Designing a minibinder for a Hint domain protein

How can a small helical protein cover a surface that mixes oily side chains, exposed loop backbone and charges of both signs? Nonpolar groups favor burial, while polar groups need new partners when they lose their water. This is the problem posed by a site on the Hedgehog/Intein (Hint) domain-containing protein from Rhodobacterales.

Target sequence: MSYAKLQSPLGGSDLGTPSGLRPLSGVEATAEVLTRKGYKAADQLSSRDDVITRDKGILSIRDITRRTERSRMVRFAAEALGTDRPEQDLVLPARQLVLVRDWRAEALFGRHEAYVQAAALIDDQYITDDGMHQIDCVQIWLEAPSVLYVRGMEVLSAHGFDAALQPQT

The binder has 82 residues, with two helices joined by a loop.

Starting sequence: QKKKKKKGFLSKEEKELLKELEELKKENKEIRQKMFEVYEKLVKQGIDYEDDEEWRELSKKHQKVARKIFRVMRKLEKARRQ

Predicted starting complex, target first:
Amino acid sequence: MSYAKLQSPLGGSDLGTPSGLRPLSGVEATAEVLTRKGYKAADQLSSRDDVITRDKGILSIRDITRRTERSRMVRFAAEALGTDRPEQDLVLPARQLVLVRDWRAEALFGRHEAYVQAAALIDDQYITDDGMHQIDCVQIWLEAPSVLYVRGMEVLSAHGFDAALQPQT
Amino acid sequence: QKKKKKKGFLSKEEKELLKELEELKKENKEIRQKMFEVYEKLVKQGIDYEDDEEWRELSKKHQKVARKIFRVMRKLEKARRQ
Repeated sequence: MSYAKLQSPLGGSDLGTPSGLRPLSGVEATAEVLTRKGYKAADQLSSRDDVITRDKGILSIRDITRRTERSRMVRFAAEALGTDRPEQDLVLPARQLVLVRDWRAEALFGRHEAYVQAAALIDDQYITDDGMHQIDCVQIWLEAPSVLYVRGMEVLSAHGFDAALQPQT
Repeated sequence: QKKKKKKGFLSKEEKELLKELEELKKENKEIRQKMFEVYEKLVKQGIDYEDDEEWRELSKKHQKVARKIFRVMRKLEKARRQ
């Protein structure tokens, strides 16, 4: 469960293969993340907060990384990936890994669940290319990569691909 | 064995869509296998796969097949409502 297990796009047991791009975690500053005390905007998070995770319960935030970037964004209509996933329309960076637990995981990867980049889920109907945005990007580092809730959407926190890139970015 | 009743409830349209889906999944798997081989080669050479043209072309093919899979799945959902 170390960050190193996620460095290969094909190496993780549950990692779906992204098309074209290296996975990179991050949500825009105004995206709301579920904490022990309810939803908080990503730019209001700090190491004093505890997040609720799908797979590891309540975890303390170890670190927050922030940067401004131009990012291709993907728009998810409410419930595009199932009930309350997301709870309302949500825009995510194209490289952000999303936990997929519905028919898409089996259809694309032969698995019960898979982590799939937002861009790989574009279906031009419920999940669409939202173009390039200038965003303030927030990465959330936990004791290990875990599944966060961002307006109900299940997204992977900072992971091995992020760690491999930190000296550059 | 225990799900024979569910297969017996499939419409003709559903059966045709499932066949198309299986063909697309096979194509998708072949593309993913080739992407895996290219990725491993690039990692051994220390090359960033985002900058590799072969990887980019395979990624485009993979995306096109995924879009077709999504369309077939939407049609299958619609057929199941009938």

All structures and outcomes here are a prediction model's expectations rather than measurements, and real binding may differ. Each mutant is made from, and compared with, the best design so far, called the template. Mutations are always in the binder.

1. What does A66L do in helix 2, where Ala66 only grazes target Leu108? It is predicted to be strongly deleterious, and the template stays. The model cannot place the mutant reliably on the target, perhaps because leucine needs more room than this position offers.

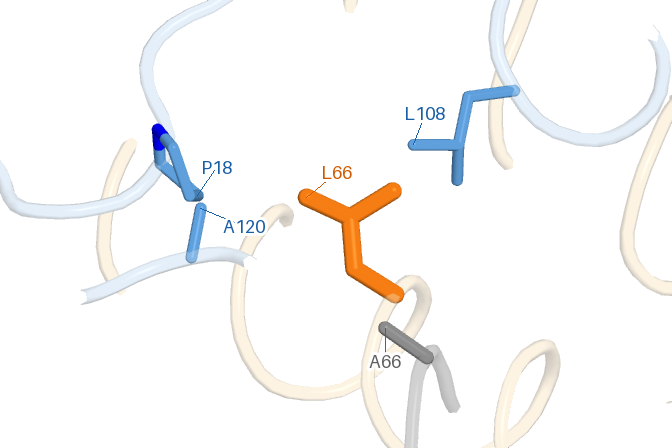
A66L near target Pro18, Leu108 and Ala120, with the old side chain gray, the new one orange and target residues blue. Each close-up shows one of several predicted models, with close polar atoms joined by dashes; the text counts only contacts that most of the models share.

2. How do Y49P and E50D affect the connecting loop? Both original residues lie against target Leu21 and Arg22 and hydrogen-bond to the latter's backbone; Tyr49 also touches target Pro9, and Glu50 forms a salt bridge with target Arg95. The mutant is inferior by the score and is dropped. The binder shifts, Pro49 has no stable contact, and Asp50 keeps only target Leu21. Proline lacks both an aromatic ring and a backbone NH, which may matter, but the two mutations are not separated here.

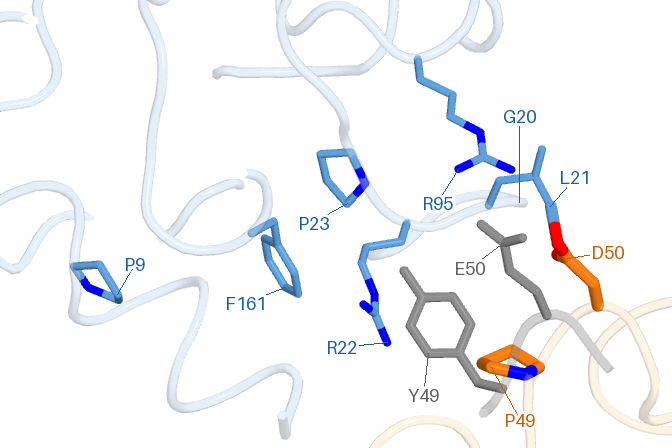
Y49P and E50D with target Pro9, Leu21, Arg22 and Arg95.

3. Binder Phe70, in helix 2, nestles among target Trp103, Arg104, Leu108, Leu121, Ile122 and Asp123. What follows when F70Y adds a hydroxyl? By the model, the mutant is less likely to bind, so phenylalanine stays. Tyr70 hydrogen-bonds to target Arg104 but leaves the three aliphatic residues, and the shifted binder loses its loop salt bridges. Satisfying the hydroxyl probably draws the ring out of its nonpolar seat.

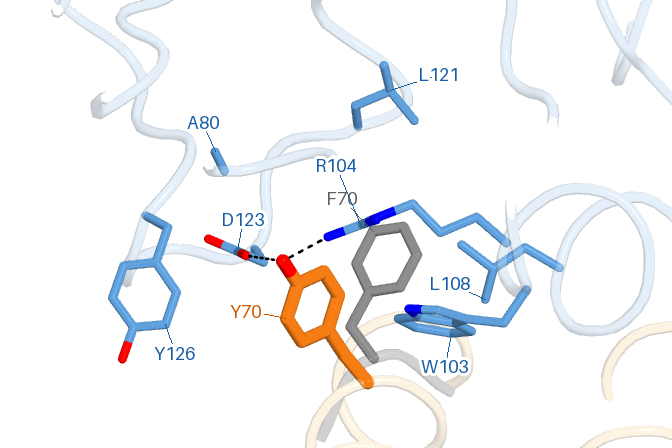
F70Y among target Trp103, Arg104, Leu108, Leu121 and Asp123.

4. What comes of pairing F36Y with Y49E? Phe36, in helix 1, touches target Leu10, while Tyr49 meets target Pro9, Leu21 and Arg22. The pair is far inferior by the score and is discarded. No dependable binding arrangement emerges. Trading the loop's ring for a charge could remove useful packing, though the new hydroxyl at 36 may share the blame.

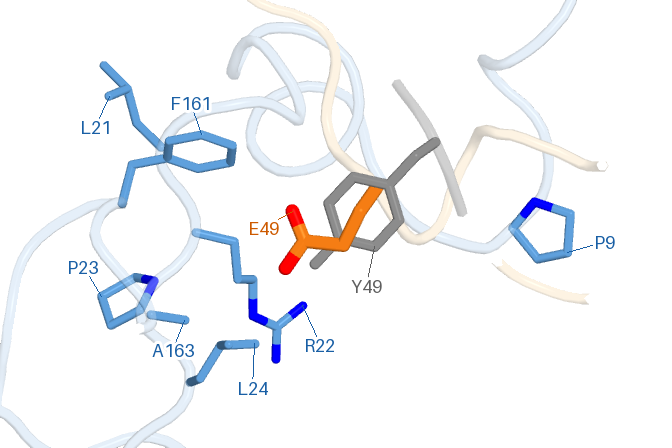
Y49E beside target Pro9, Leu21 and Arg22.

5. How does the binder respond to Q1G and R74W? Gln1 has no lasting contact; Arg74, in helix 2, pairs with target Asp123 and touches target Tyr126, but sits near the like charge of target Arg104. The mutations are predicted to be beneficial, and both enter the template. Gly1 remains free, and Trp74 rests on target Tyr126. Relief of charge repulsion plausibly outweighs the lost salt bridge, although R74W is not tested alone.

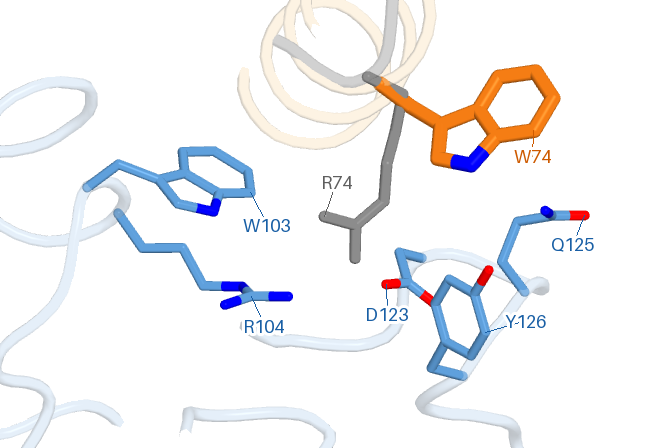
R74W with target Arg104, Asp123 and Tyr126.

6. What about Y49H with E50K? Both template residues touch target Arg22, and Glu50 also binds its backbone and contacts target Leu21 and Arg95. The model finds this mutant much less likely to bind, and it is set aside. It has no trustworthy placement. Lysine would face the positive target Arg95, a likely source of repulsion, while histidine's part is unknown.

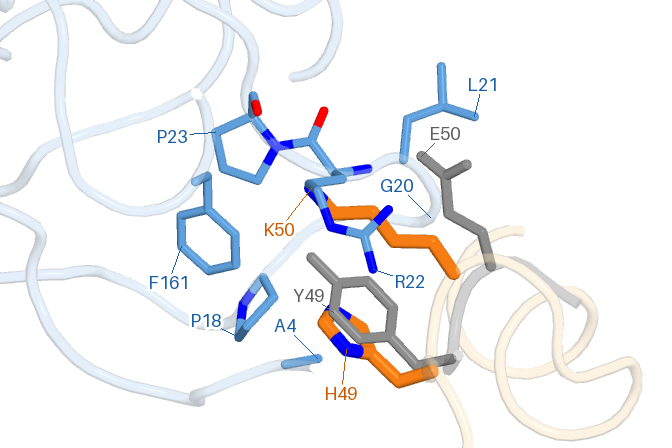
Y49H and E50K, laid onto the template's pose, near target Leu21 and Arg22.

7. Binder Ser59, in helix 2, brushes target Ser19 and Gly20. What is the effect of S59I? The mutant is superior by the score and becomes the template. Ile59 settles against target Gly20, and binder Tyr39 and Arg56 reach target Pro18 and Leu21 respectively, though binder Arg67 loses a hydrogen bond. Glycine leaves its backbone exposed, and a larger nonpolar side chain probably covers it better.

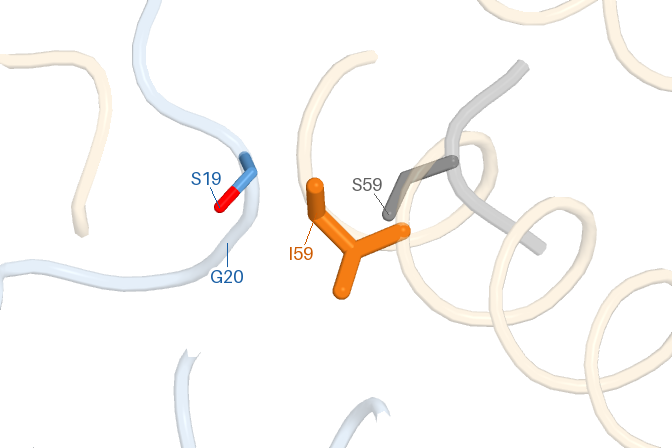
S59I opposite target Ser19 and Gly20.

8. Where do E50Q and I69F lead? Glu50 engages target Arg22 and Arg95, while Ile69, in helix 2, scarcely reaches target Ala107 and Leu108. The combination is predicted to be highly deleterious and is not kept. Phe69 meets both those residues and target Trp103, but the binder shifts, and Gln50 holds target Arg22 without the salt bridge to Arg95. The missing charge, a ring wedging the helix aside, or both could be responsible.

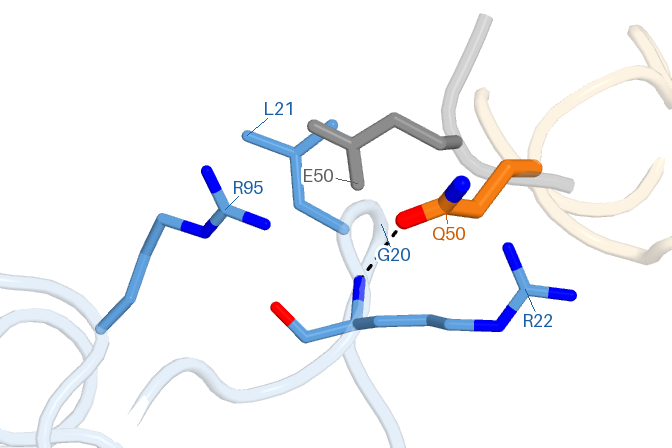
E50Q with target Leu21, Arg22 and Arg95.

9. What happens when Y39F removes the hydroxyl from a helix 1 residue touching target Gln7, Thr17 and Pro18? The mutation is predicted to be roughly neutral, and the template keeps tyrosine. Phe39 retains target Thr17 and Pro18, suggesting that the hydroxyl and the contact with Gln7 add little.

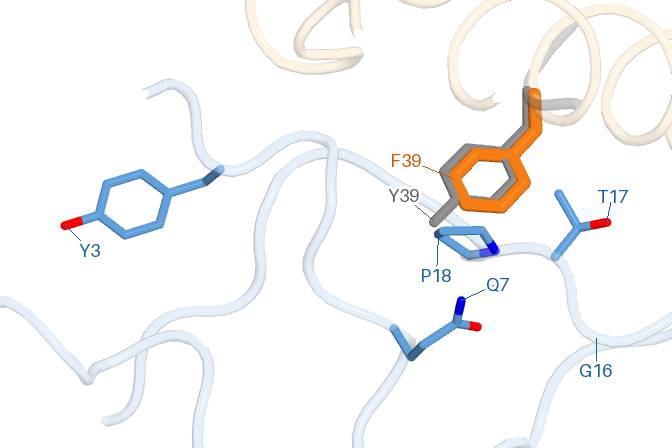
Y39F near target Gln7, Thr17 and Pro18.

10. How do I59F and R67Y fare in helix 2? Ile59 covers target Gly20, and Arg67 lies along target Ile122 while pairing with target Asp124. By the score the mutant is greatly inferior, so the template stands. The model finds no convincing complex. Tyrosine cannot supply the salt bridge, and phenylalanine may be too bulky against the target backbone; either could explain the result.

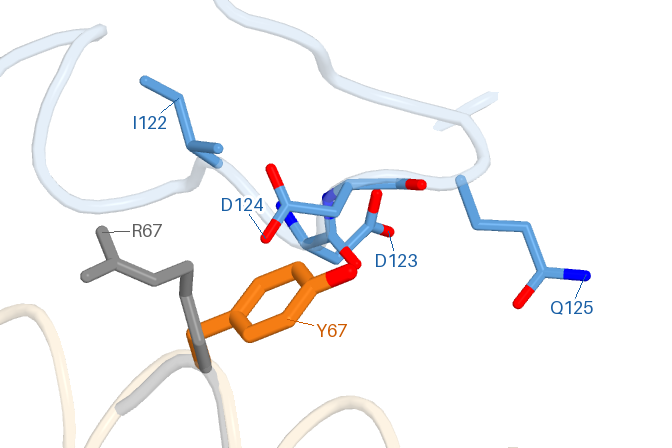
R67Y, overlaid on the template's pose, beside target Ile122 and Asp124.

11. What results from V43E with E50D? Val43, in helix 1, has no regular target partner, whereas Glu50 binds the backbone of target Arg22 and the charge of target Arg95. This mutant is more likely to bind, by the model, and both mutations carry forward. Asp50 preserves those interactions and adds target Leu21, Glu43 makes no firm contact, and binder Arg32 gains hydrogen bonds to the backbone of target Asp14 and Thr17. The shorter acid may seat the loop more snugly, though credit cannot be assigned. Its acceptance here points to proline as the likelier problem in mutant 2.

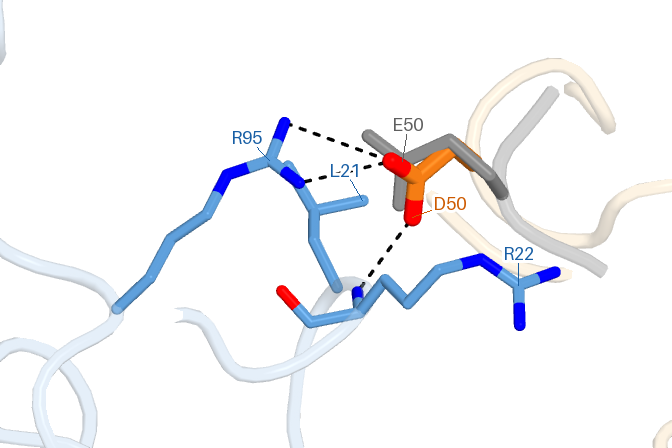
E50D alongside target Leu21, Arg22 and Arg95.

12. Binder Lys4 has no settled contact, and His62, in helix 2, just skims target Ser19. What do K4N and H62F bring? Together they are predicted to be beneficial, giving a new template. Asn4 stays unengaged, while Phe62 spans target Ser19 and Phe109. Helix 1 trades some hydrogen bonds and gains packing on target Met1 and Pro18. A nonpolar ring meeting the target's own is the likely cause, though it is not isolated.

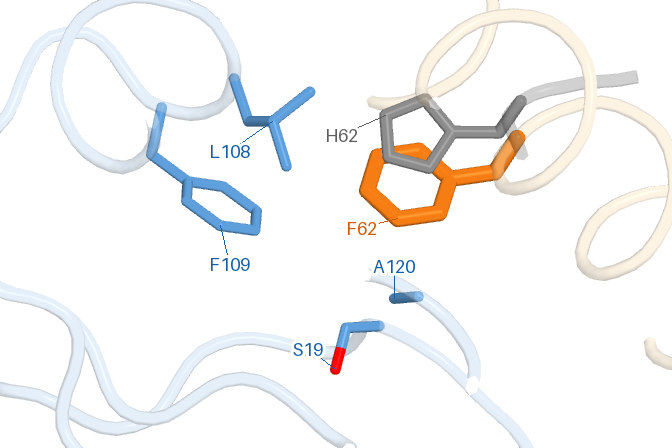
H62F with target Ser19 and Phe109.

13. What do two leucines, F36L and I59L, do? Phe36 now lies against target Met1, Ser2 and Tyr3, and Ile59 against target Gly20. The mutant is inferior by the score and goes no further. Leu59 keeps its contact and adds target Leu21, but Leu36 exchanges the target's N terminus for Thr17, and other helix 1 packing is lost. The smaller side chain at 36 may be the cost, although leucine at 59 could contribute.

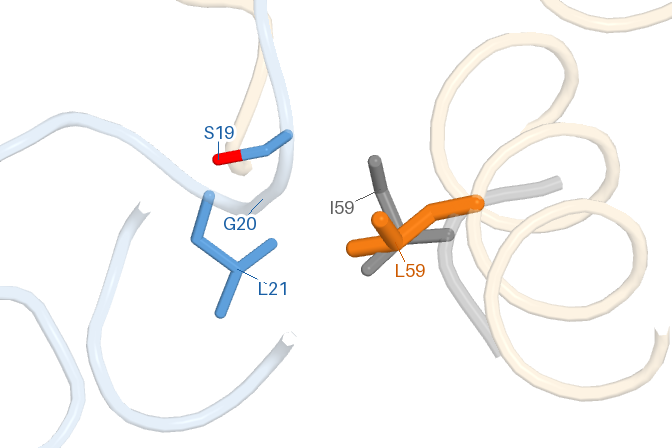
I59L facing target Ser19, Gly20 and Leu21.

14. How does a mutant with K2I and R71I compare? Lys2 has no persistent contact, and Arg71, in helix 2, lightly touches target Asp123. It is about level by the score, and neither mutation is adopted. Ile2 remains free and Ile71 meets target Asp124, where a nonpolar group probably gains little.

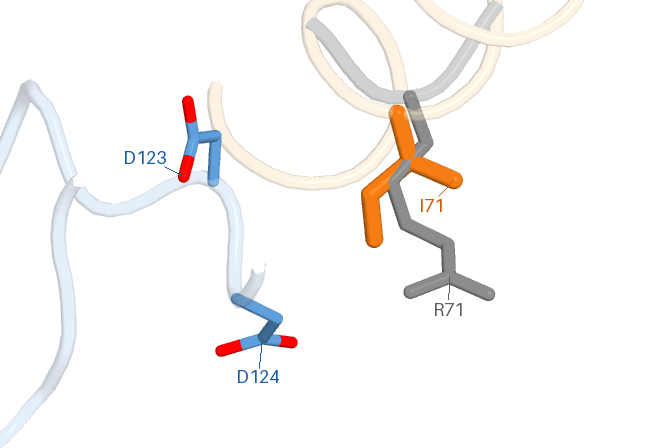
R71I near target Asp123 and Asp124.

15. What follows from F62R and A66T, given that Phe62 contacts target Ser19 and Phe109, and Ala66 now rests on target Leu108? Binding becomes less likely, by the model, and the template is retained. Arg62 hydrogen-bonds to the backbone of target Ser19 but gives up Phe109, while Thr66 still touches target Leu108. Lost aromatic packing is a plausible reason, as is crowding at 66, which would agree with A66L.

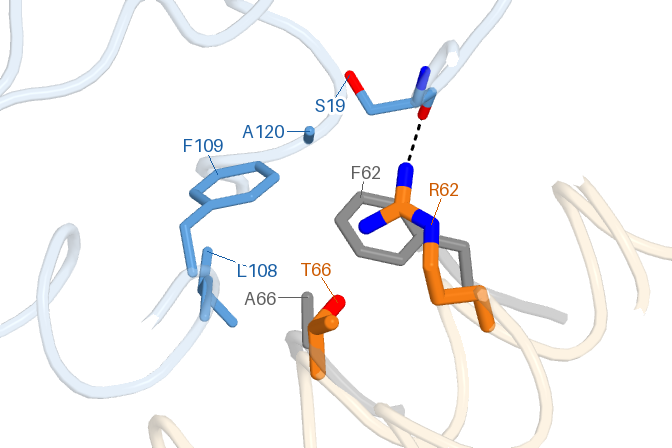
F62R and A66T with target Ser19, Leu108 and Phe109.

16. What is the outcome of W55Y with F70N? Trp55, in helix 2, leans on target Pro18, and Phe70 sits among target Trp103, Arg104, Leu108, Leu121 and Asp123. The pair is predicted to be deleterious and is left behind. Tyr55 moves to target Leu21. Asn70 hydrogen-bonds to the backbone of target Ala120, Leu121 and Ile122, but keeps only Asp123 as a packing partner. As with F70Y, polar bonds seem a poor exchange for nonpolar burial, though W55Y may also count.

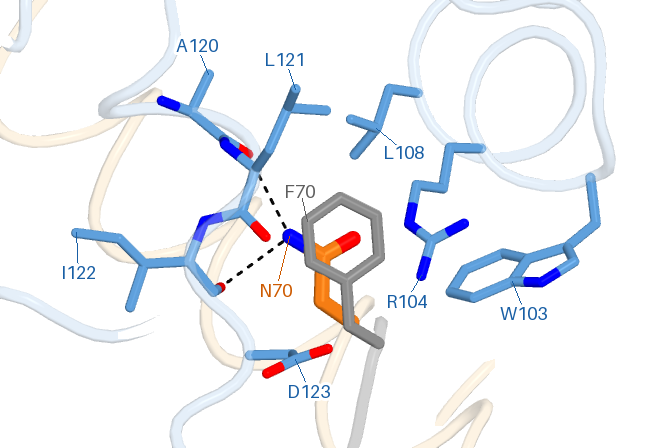
F70N among target Trp103, Leu108, Ala120, Leu121, Ile122 and Asp123.

17. How do N28D and M73L change things? Asn28, in helix 1, is in marginal contact with target Ala107 and Leu108, and Met73, in helix 2, lies on target Trp103. The mutant is far less likely to bind, by the model, and is rejected. Its position on the target is uncertain, so contacts offer no explanation. An acid near backbone carbonyls could be unfavorable, as could a branched replacement for flexible methionine.

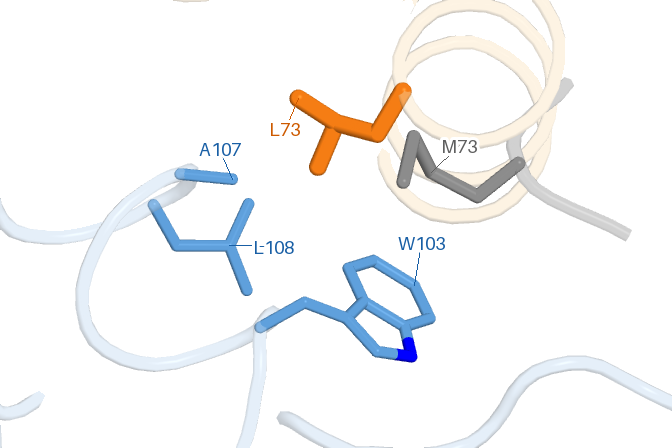
M73L beside target Trp103, Ala107 and Leu108.

18. What if K2I, at the uncontacted Lys2, accompanies M73G, which removes the side chain lying on target Trp103? The predicted effect is about neutral, and the template is unchanged. Ile2 finds no partner, Gly73 hardly reaches the tryptophan, and binder Arg71 gains a salt bridge with target Asp124. Methionine thus appears dispensable, suggesting that mutant 17 suffers from N28D or from leucine's shape.

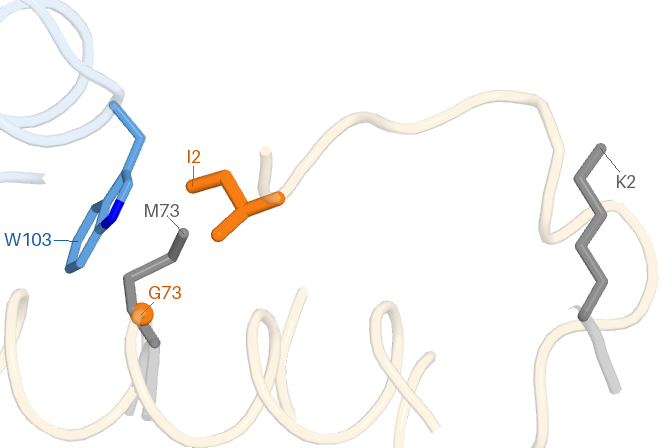
M73G and K2I, with target Trp103.

The best design overall is mutant 12, which carries Q1G, K4N, V43E, E50D, S59I, H62F and R74W. It is far superior to the starting design by the score, and its interface is predicted with confidence.

Final sequence: GKKNKKKGFLSKEEKELLKELEELKKENKEIRQKMFEVYEKLEKQGIDYDDDEEWRELIKKFQKVARKIFRVMWKLEKARRQ

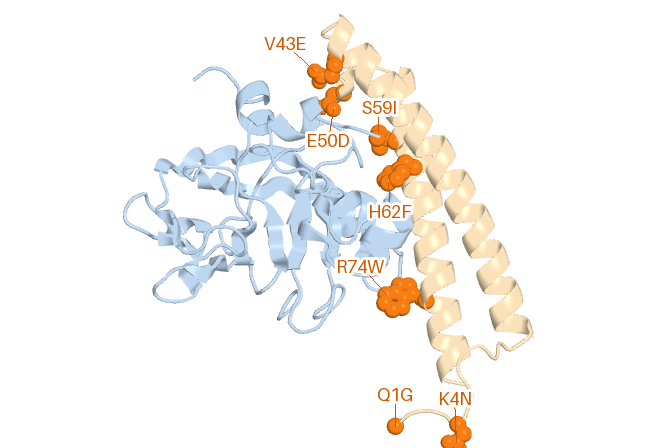
The final complex, with the target pale blue, the binder pale orange and side chains that differ from the start as orange spheres.

The predictions favor a largely nonpolar face on binder helix 2. Phe70 sits among target Trp103, Leu108 and Leu121, a small Ala66 fits against target Leu108, and Ile59 covers target Gly20. Aromatic rings at binder positions 62 and 74, each introduced with a second mutation, meet target Phe109 and Tyr126 respectively. On helix 1, binder Phe36 contacts the target's N terminus, and position 39 accepts either tyrosine or phenylalanine.

Around this face, the model favors complementary charges: binder Asp48 with target Arg22, an acid at binder position 50 with target Arg95, and binder Arg67 with target Asp124. The clearest things to avoid are leucine's bulk at binder position 66 and added polarity at 70. Paired mutations also argue, less directly, against replacing binder Tyr49, removing the negative charge at 50, or giving up the rings at 36 and 62. At this site, a new hydrogen bond is not expected to make up for lost nonpolar packing.